Side-chain replacements in a nanobody designed against bacteriohemerythrin

The starting design was a nanobody modelled against a largely helical face of bacteriohemerythrin from a Burkholderiaceae bacterium. Every structure and outcome described here was computed, and the verdicts reflect predicted interface quality rather than any measurement of affinity.

Target sequence: MTHFVWTNNLNTGQPFIDEDHRKLVSMINTFHEFIEQGKGRDVTGKVLDNLITYYNVHFAREEMEMQRISYPLLEEHKQEHAGFIEEVTMLKKNFDSGATVNPVNVAHLLNDWLRNHIVKVDTKLAAALKAAK

Starting nanobody sequence: DVQLVESGGGLVQAGGSLGLSCAASGTIGDRYPMGWYRQAPGKQREMVATSFRSGLTTYADSAKGRFTISRDNAKNTVYLQMNSLKPEDTAVYYCNYVKYSSGRGPYNYWGQGTQVTVSS

This is the structural model for those sequences.
């Protein structure tokens, strides 16, 4: 099973960030469950739509907080967000045009990006938010 | 800036095979989808295959099972192996690289194209 396993190093200590991340993990793991049932191809398009929508909401919350505290790494962090949204949007466009997409590989992309983003990027924001109190 | 250099096009008999390559140079980020598009006379340019940074690939239905995209990250090069070619595959094939930028939409870089002609 390639489910996203929550580990303690993903907890940033900021409640809204951690809550949003757990919801994203739940959505990704629901996709894994459909893949295990042999339904991955049927649901990939809807999963991508739902994830794009929720990621945009989550990123907007993070970016609002970055702006509120004049976060020094705001532009770098926004570039991480924009790059991901554009990549998933391109994948969705290819899928909608009839391209063959392997659902297992889509799920791996989603797992890897979210874990790396939390560990490398969101932890810095969470620390800055704590310091700004 | 990014430059794309394509090679491998040519004339091939139906049923044959042809390999294309495209080397990207310049400032390349690790978030760089690369792919192949094609344009036949009188038609719009269409996606053939895309390789995402994670190793995820996508293929047009017309290419599925016959074409394989691969990449060499050390050389920033993407390849398209085309097998079981048909006259309908005749087109100019273009390499594509997508650069992301905060606050702007994605920017697409294109090669000059390489002609593939499949004779019966």
């Amino acid at each position: 099973m390639t489910h996203f396993v929550w580990t303690n190093n993903l907890n940033t200590g900021q409640p809204f960030i951690d809550e949003d991340h757990r919801k994203l993990v739940s959505m990704i793991n629901t996709f894994h469950e459909f893949i295990e049932q042999g339904k991955g191809r049927d649901v990939t398009g809807k999963v991508l739509d739902n994830l794009i929508t929720y990621y945009n909401v989550h990123f907007a919350r993070e970016e609002m907080e970055m702006q509120r505290i004049s976060y020094p790494l705001l532009e770098e962090h926004k570039q991480e967000h924009a790059g991901f949204i554009e990549e998933v949007t391109m994948l969705k466009k290819n899928f909608d045009s009839g391209a063959t997409v392997n659902p297992v590989n889509v799920a791996h992309l989603l797992n890897d990006w979210l874990r790396n983003h939390i560990v490398k990027v969101d932890t810095k924001l969470a620390a800055a938010l704590k310091a700004a109190k | 800036d990014v430059q794309l250099v394509e090679s491998g096009g040519g004339l091939v008999q139906a049923g044959g095979s042809l390999g294309l390559s495209c080397a990207a140079s310049g400032t390349i980020g690790d978030r760089y989808p690369m792919g192949w598009y094609r344009q036949a006379p009188g038609k719009q340019r269409e996606m053939v295959a895309t390789s995402f940074r994670s190793g995820l690939t996508t293929y047009a239905d017309s290419a599925k099972g016959r074409f394989t995209i691969s990449r060499d990250n050390a050389k920033n090069t993407v390849y398209l192996q085309m097998n079981s070619l048909k006259p309908e595959d005749t087109a100019v094939y273009y390499c594509n690289y997508v650069k992301y930028s905060s606050g702007r939409g994605p920017y697409n870089y294109w090669g000059q194209g390489t002609q593939v002609t499949v004779s019966s």

Residues are numbered sequentially along each chain, not by an antibody scheme. The nanobody's CDR3 loop lay along the target helix bearing Gln79, Glu86 and Glu87. Its CDR2 loop covered target Met90, Leu91 and Asn94 and reached across to Asn105, Val106 and Leu109, while Pro33 of CDR1 also rested on Met90. Each trial made one replacement in the template, meaning the best design so far, and was judged against it.

Trial 1 put arginine in place of Leu56 in CDR2, and the variant underperformed in silico. The leucine had nestled against target Leu91, Asn105 and Val106, whereas the arginine variant had no reliable predicted pose. A long, charged side chain probably suited this mostly nonpolar patch poorly.

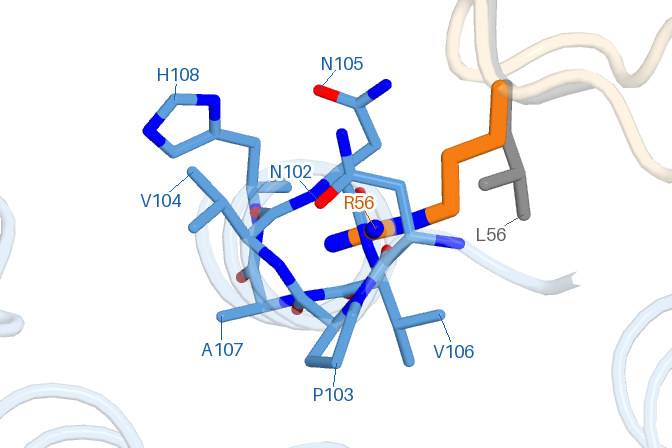
Arginine in place of Leu56, overlaid on the template's pose near target Asn105 and Val106, with the old side chain gray, the new one orange and target residues blue. Throughout, dashed lines are the polar contacts of just the one model drawn; the discussion ignores those that don't recur across predictions.

Trial 2, with arginine in place of Pro106 in CDR3, came out level with the template. Like the proline, the arginine lay against target Glu86, and it added a salt bridge. Nanobody Tyr32 and Ser102 gained contacts, but Tyr100 lost its packing on target Glu87. These changes may have cancelled out, and the proline stayed.

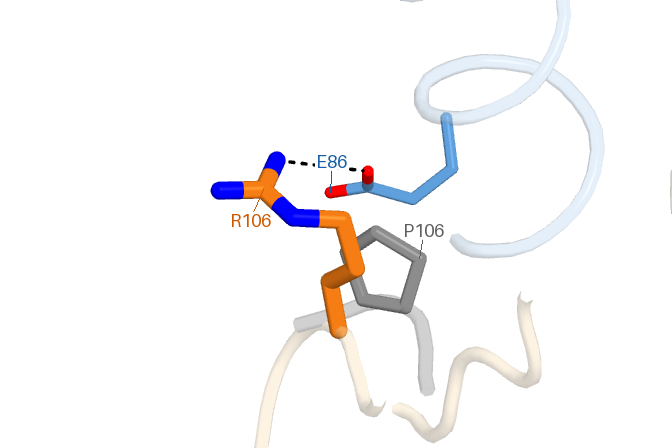
Arginine in place of Pro106, with target Glu86.

In trial 3, leucine in place of Tyr59 in CDR2 outperformed the template in silico. Both residues made the same backbone-to-backbone hydrogen bond with target Thr100, a bond that needs no particular side chain. Nanobody Ser54 lost its contact with target Leu109, so the contacts did not explain the gain. Leu59 was carried forward.

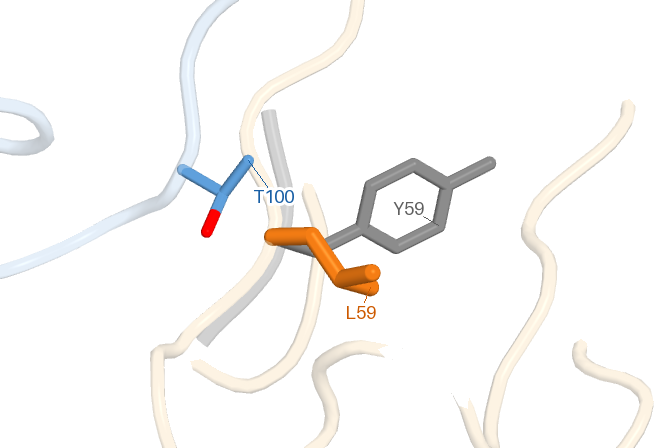
Leucine in place of Tyr59, with target Thr100.

Trial 4 placed leucine at CDR2's Thr50 and underperformed by a wide margin. The threonine had formed a hydrogen bond with target Asn94, and with leucine the complex could not be modelled with confidence. Leucine lacks the hydroxyl and is also bulkier, so either difference could have mattered.

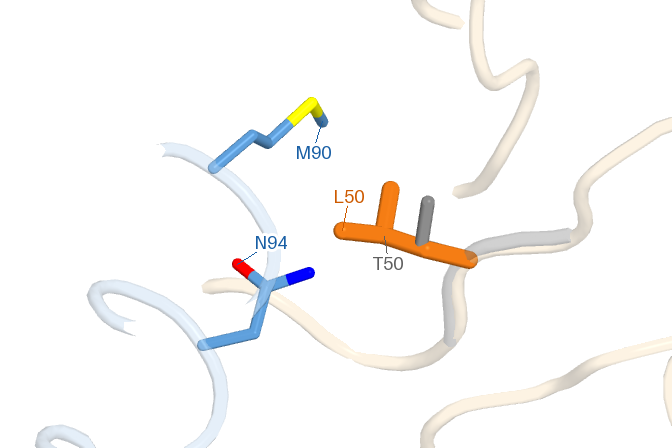
Leucine in place of Thr50, overlaid on the template's pose beside target Met90 and Asn94.

Glycine in place of Arg53 in CDR2, in trial 5, underperformed heavily in silico. In the template, the arginine lay against target Glu87 and formed a salt bridge with it. Without that side chain no dependable pose emerged, suggesting that the charge pair helped anchor CDR2, although glycine may also have loosened the loop.

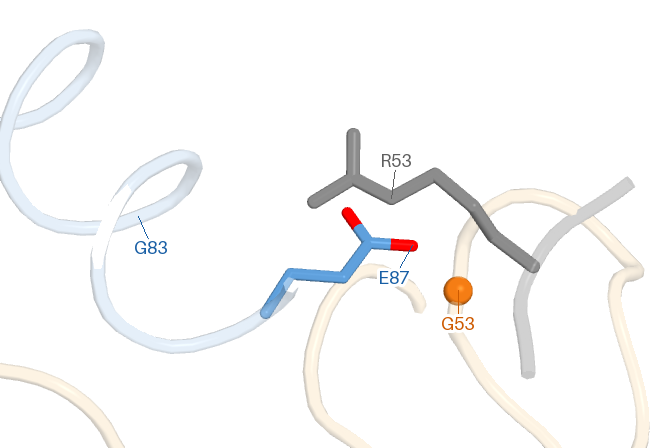
Glycine in place of Arg53, with target Gly83 and Glu87.

Trial 6 introduced glutamate in place of Tyr100 in CDR3, and this variant fell far below the template. The aromatic ring had rested on target Glu86 and Glu87, while the variant's placement was uncertain. The replacement removed a broad packing surface and brought a negative charge toward two others, so repulsion was a likely contributor.

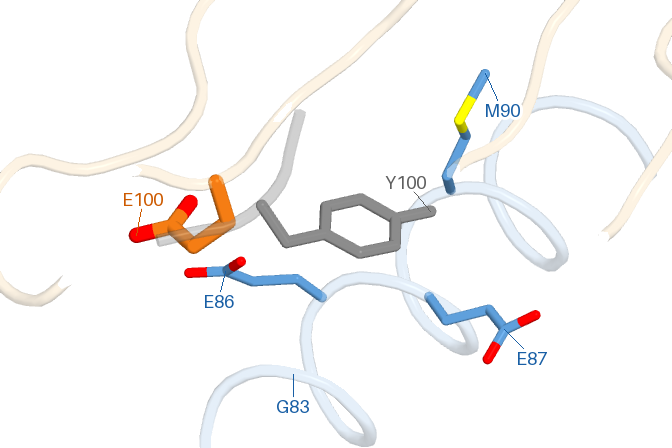
Glutamate in place of Tyr100, overlaid on the template's pose near target Gly83, Glu86, Glu87 and Met90.

With glutamate in place of Ser102 in CDR3, trial 7 underperformed in silico. The glutamate kept the serine's packing on target Gln79 and added a hydrogen bond to it, and nanobody Ser54 regained target Leu109. However, the new carboxylate sat close to target Glu75, and the like charges may have outweighed those gains.

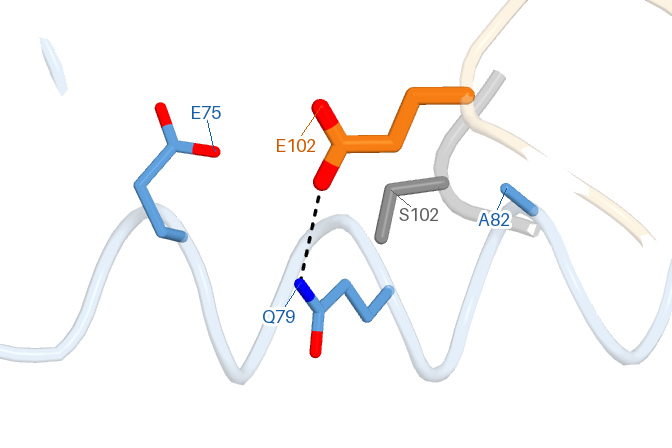
Glutamate in place of Ser102, with target Glu75, Gln79 and Ala82.

Trial 8 put glycine in place of the same Ser102 and outperformed the template. The contact with target Gln79 gave way to a backbone hydrogen bond with target Glu86, and nanobody Ser101 and Gly103 also gained hydrogen bonds to that residue. Glycine permits backbone angles that other residues disfavor, which plausibly let the loop curl around the carboxylate. Gly102 joined the template.

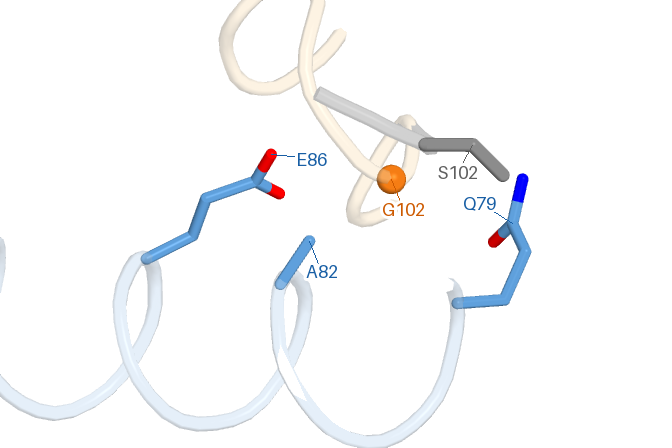
Glycine in place of Ser102, with target Gln79, Ala82 and Glu86.

Next door, asparagine in place of Ser101 underperformed in trial 9. The serine had bonded to target Glu86 through both its backbone and its hydroxyl, but the asparagine kept only the backbone bond. Its larger side chain may have fitted awkwardly in this turn.

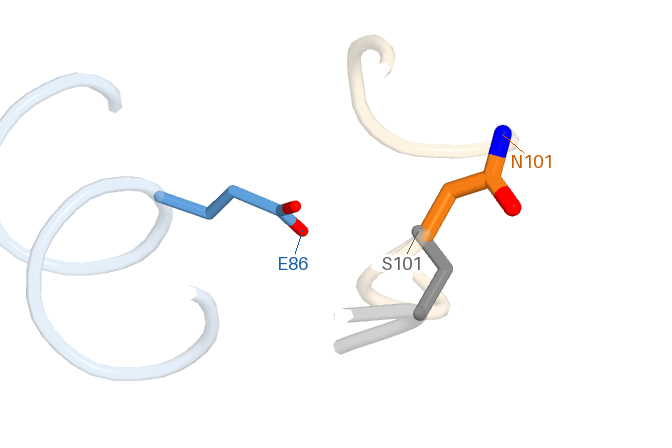
Asparagine in place of Ser101, with target Glu86.

Trial 10 used phenylalanine in place of Tyr100, which outperformed the template in silico. The ring retained the tyrosine's contacts with target Gly83, Glu86 and Glu87 and now also reached Met90. The tyrosine hydroxyl had made no hydrogen bond to the target, and removing it perhaps let the ring settle against the nonpolar methionine. Phe100 was kept.

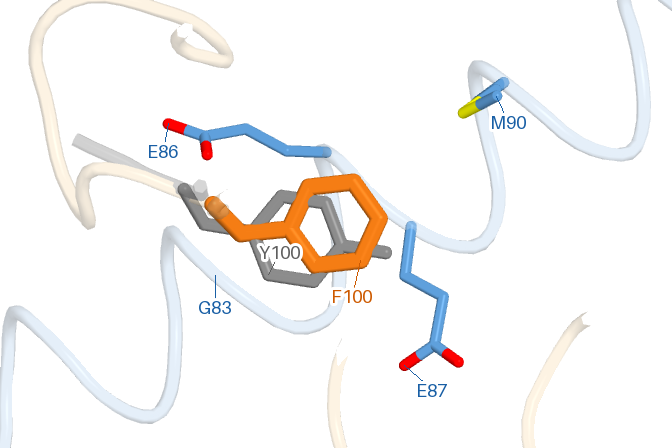
Phenylalanine in place of Tyr100, with target Gly83, Glu86, Glu87 and Met90.

In trial 11, glycine in place of Ser101 made no appreciable difference. Its own backbone bond to target Glu86 survived, but the hydroxyl bond vanished, as did the backbone bonds from nanobody Gly102 and Gly103. The contacts did not account for this tolerance. Since glycine and asparagine both lacked the hydroxyl bond, asparagine's bulk seemed the likelier cause of its poorer showing. Ser101 remained.

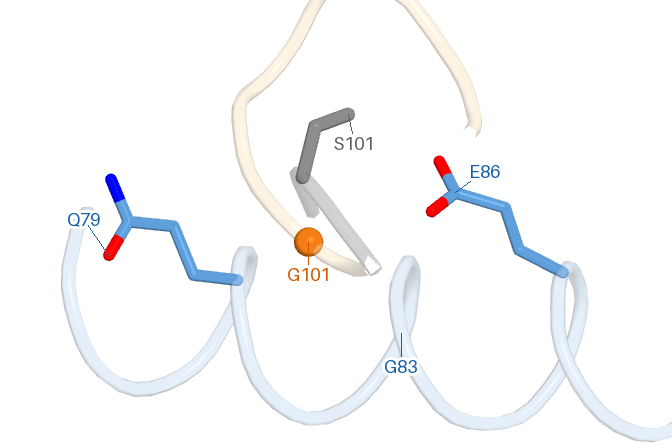
Glycine in place of Ser101, with target Gln79, Gly83 and Glu86.

Leucine in place of Thr57 in CDR2 performed much like the template in trial 12. Both residues only grazed target Thr100, Val101 and Asn102, so the extra nonpolar surface apparently had little to rest on. The leucine was not adopted.

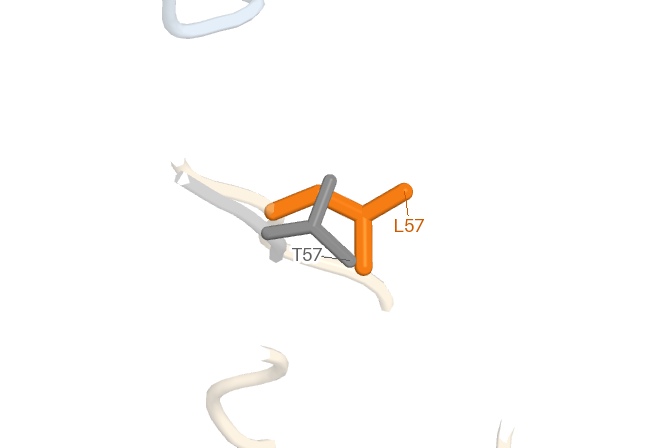
Leucine in place of Thr57, with no target residue near enough to be drawn.

Trial 13 put arginine in place of Thr50 and underperformed severely in silico. In this template the threonine only brushed target Met90 and Asn94, yet the variant yielded no trustworthy pose. With so little direct contact to lose, crowding seemed a better explanation than a missing interaction.

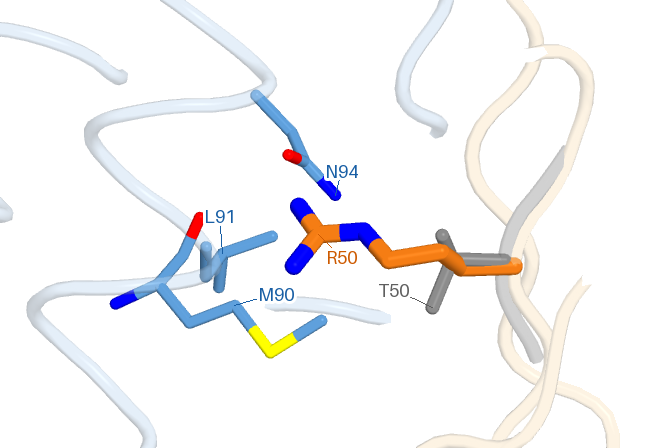
Arginine in place of Thr50, overlaid on the template's pose near target Met90, Leu91 and Asn94.

Serine in place of Thr57, in trial 14, left the outcome essentially unchanged. The serine likewise skimmed target residues 100 to 102, although nanobody Pro106 lost its contact with target Glu86. Tolerance of both larger and smaller residues suggested that this side chain contributed little. The threonine stayed.

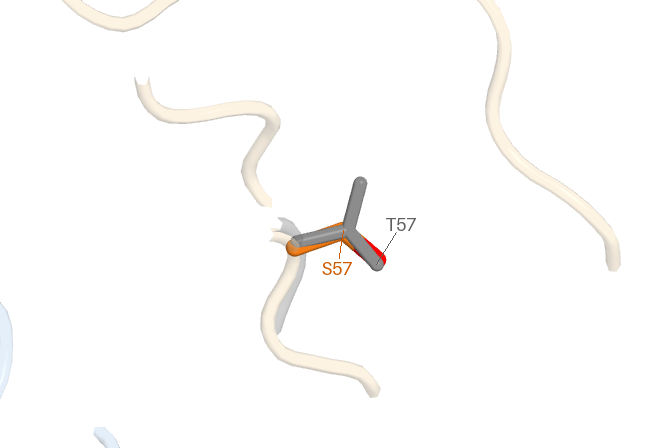
Serine in place of Thr57, with no target residue within drawing distance.

For trial 15, asparagine in place of Gly105 in CDR3 underperformed the template. The glycine's backbone had bonded to target Glu86, whereas the asparagine made no consistent target contact. Nanobody Ser101 lost a hydrogen bond to Glu86, and in CDR2, Ser54 and Gly55 lost theirs to target Asp112 and Asn105, respectively. A side chain here may have reshaped the loop and shifted the whole nanobody.

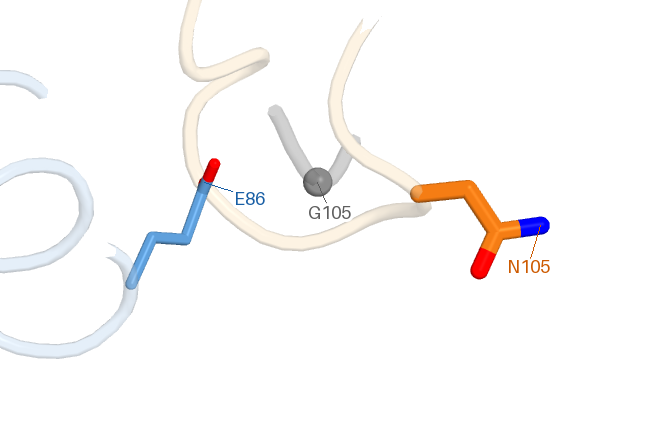
Asparagine in place of Gly105, with target Glu86.

Trial 16, with tryptophan in place of Thr50, underperformed in silico by a large margin. The indole packed against target Met90, which the threonine had only brushed, and nanobody Arg53 gained a backbone bond to target Glu87. But nanobody Pro33 lost its own contact with Met90, and the hydrogen bonds from Ser54 and Gly55 disappeared. Leucine, arginine and tryptophan differ in chemistry but are all larger than threonine, which pointed to limited room.

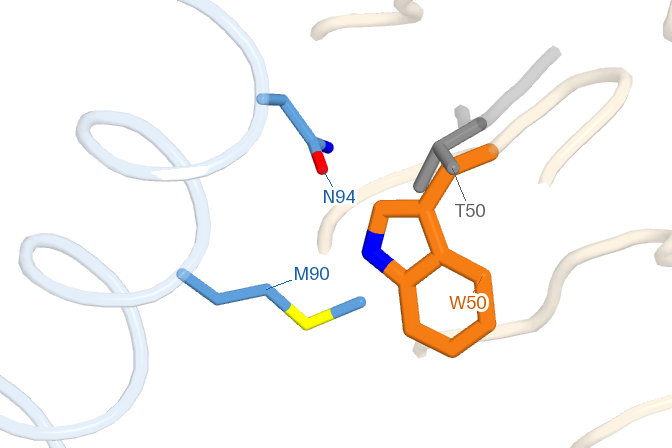
Tryptophan in place of Thr50, with target Met90 and Asn94.

Isoleucine in place of Leu56 underperformed in trial 17. It kept the contact with target Asn105 but traded Leu91 and Val106 for Leu109. Nanobody Arg53 also gained target Leu109, while Ser54 lost its bond to target Asp112. Isoleucine branches nearer the backbone than leucine, so this patch appeared to select for shape as well as nonpolar character.

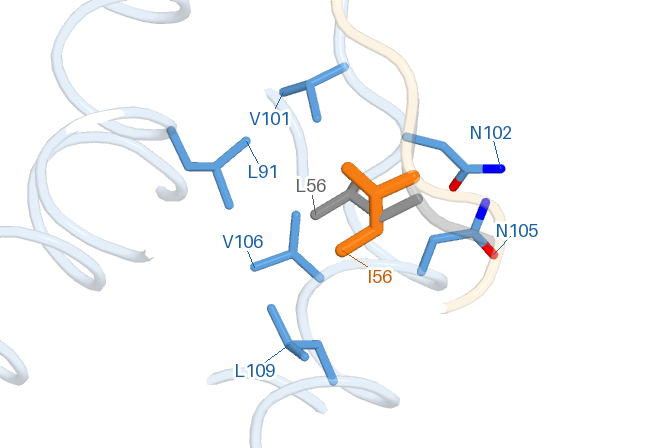
Isoleucine in place of Leu56, with target Leu91, Asn105, Val106 and Leu109.

Trial 18 put methionine in place of Arg31 in CDR1, and the result underperformed in silico. The arginine had formed a salt bridge with target Glu80, while the uncharged methionine found no lasting contact. The hydrogen bonds from nanobody Ser54 and Gly55 were lost too, hinting that the charge pair helped steady the overall pose.

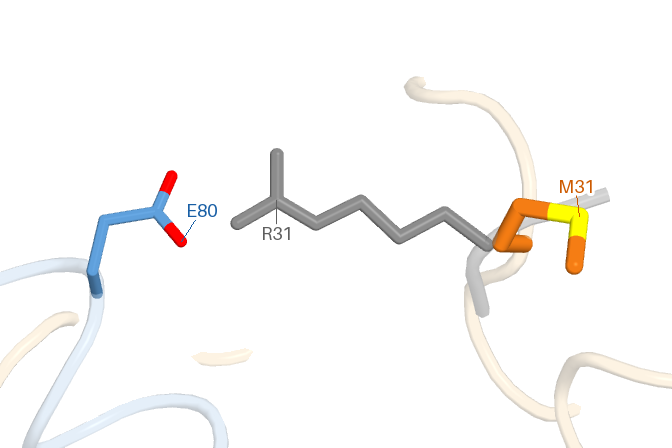
Methionine in place of Arg31, with target Glu80.

The best design overall was that of trial 10, carrying Leu59, Phe100 and Gly102. It far outperformed the starting design in silico, and its interface was predicted with confidence.

Final nanobody sequence: DVQLVESGGGLVQAGGSLGLSCAASGTIGDRYPMGWYRQAPGKQREMVATSFRSGLTTLADSAKGRFTISRDNAKNTVYLQMNSLKPEDTAVYYCNYVKFSGGRGPYNYWGQGTQVTVSS

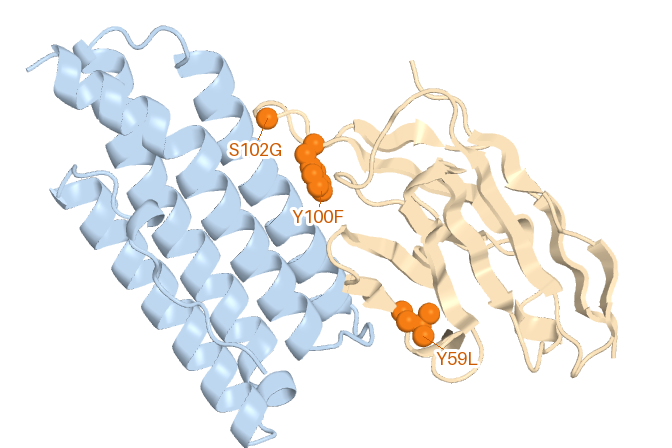
The final complex, with the target pale blue, the nanobody pale orange and the side chains that differ from the start shown as orange spheres.

The predictions favored a binder that answered the target's acidic helix with positive charges and hydrogen-bond donors. Nanobody Arg31 paired with target Glu80 and Arg53 with Glu87, while the glycine-rich CDR3 turn, including Gly102 and Gly105, offered its backbone to Glu86. A small residue suited position 101 within that turn.

On the target's nonpolar surface, the predictions favored well-fitting hydrophobic side chains: nanobody Phe100, alongside Pro33, Phe52 and Val98, on Met90, and Leu56 against Leu91 and Val106. Nanobody Thr58 hydrogen-bonded to target Asn94, and position 59 held target Thr100 through its backbone, with leucine preferred to tyrosine. Positions 57 and 106 tolerated the replacements tried. The predictions argued against bulk at nanobody position 50, glutamate at 100 or 102, asparagine at 101 or 105, arginine or isoleucine at 56, and removal of the arginine at 31 or 53.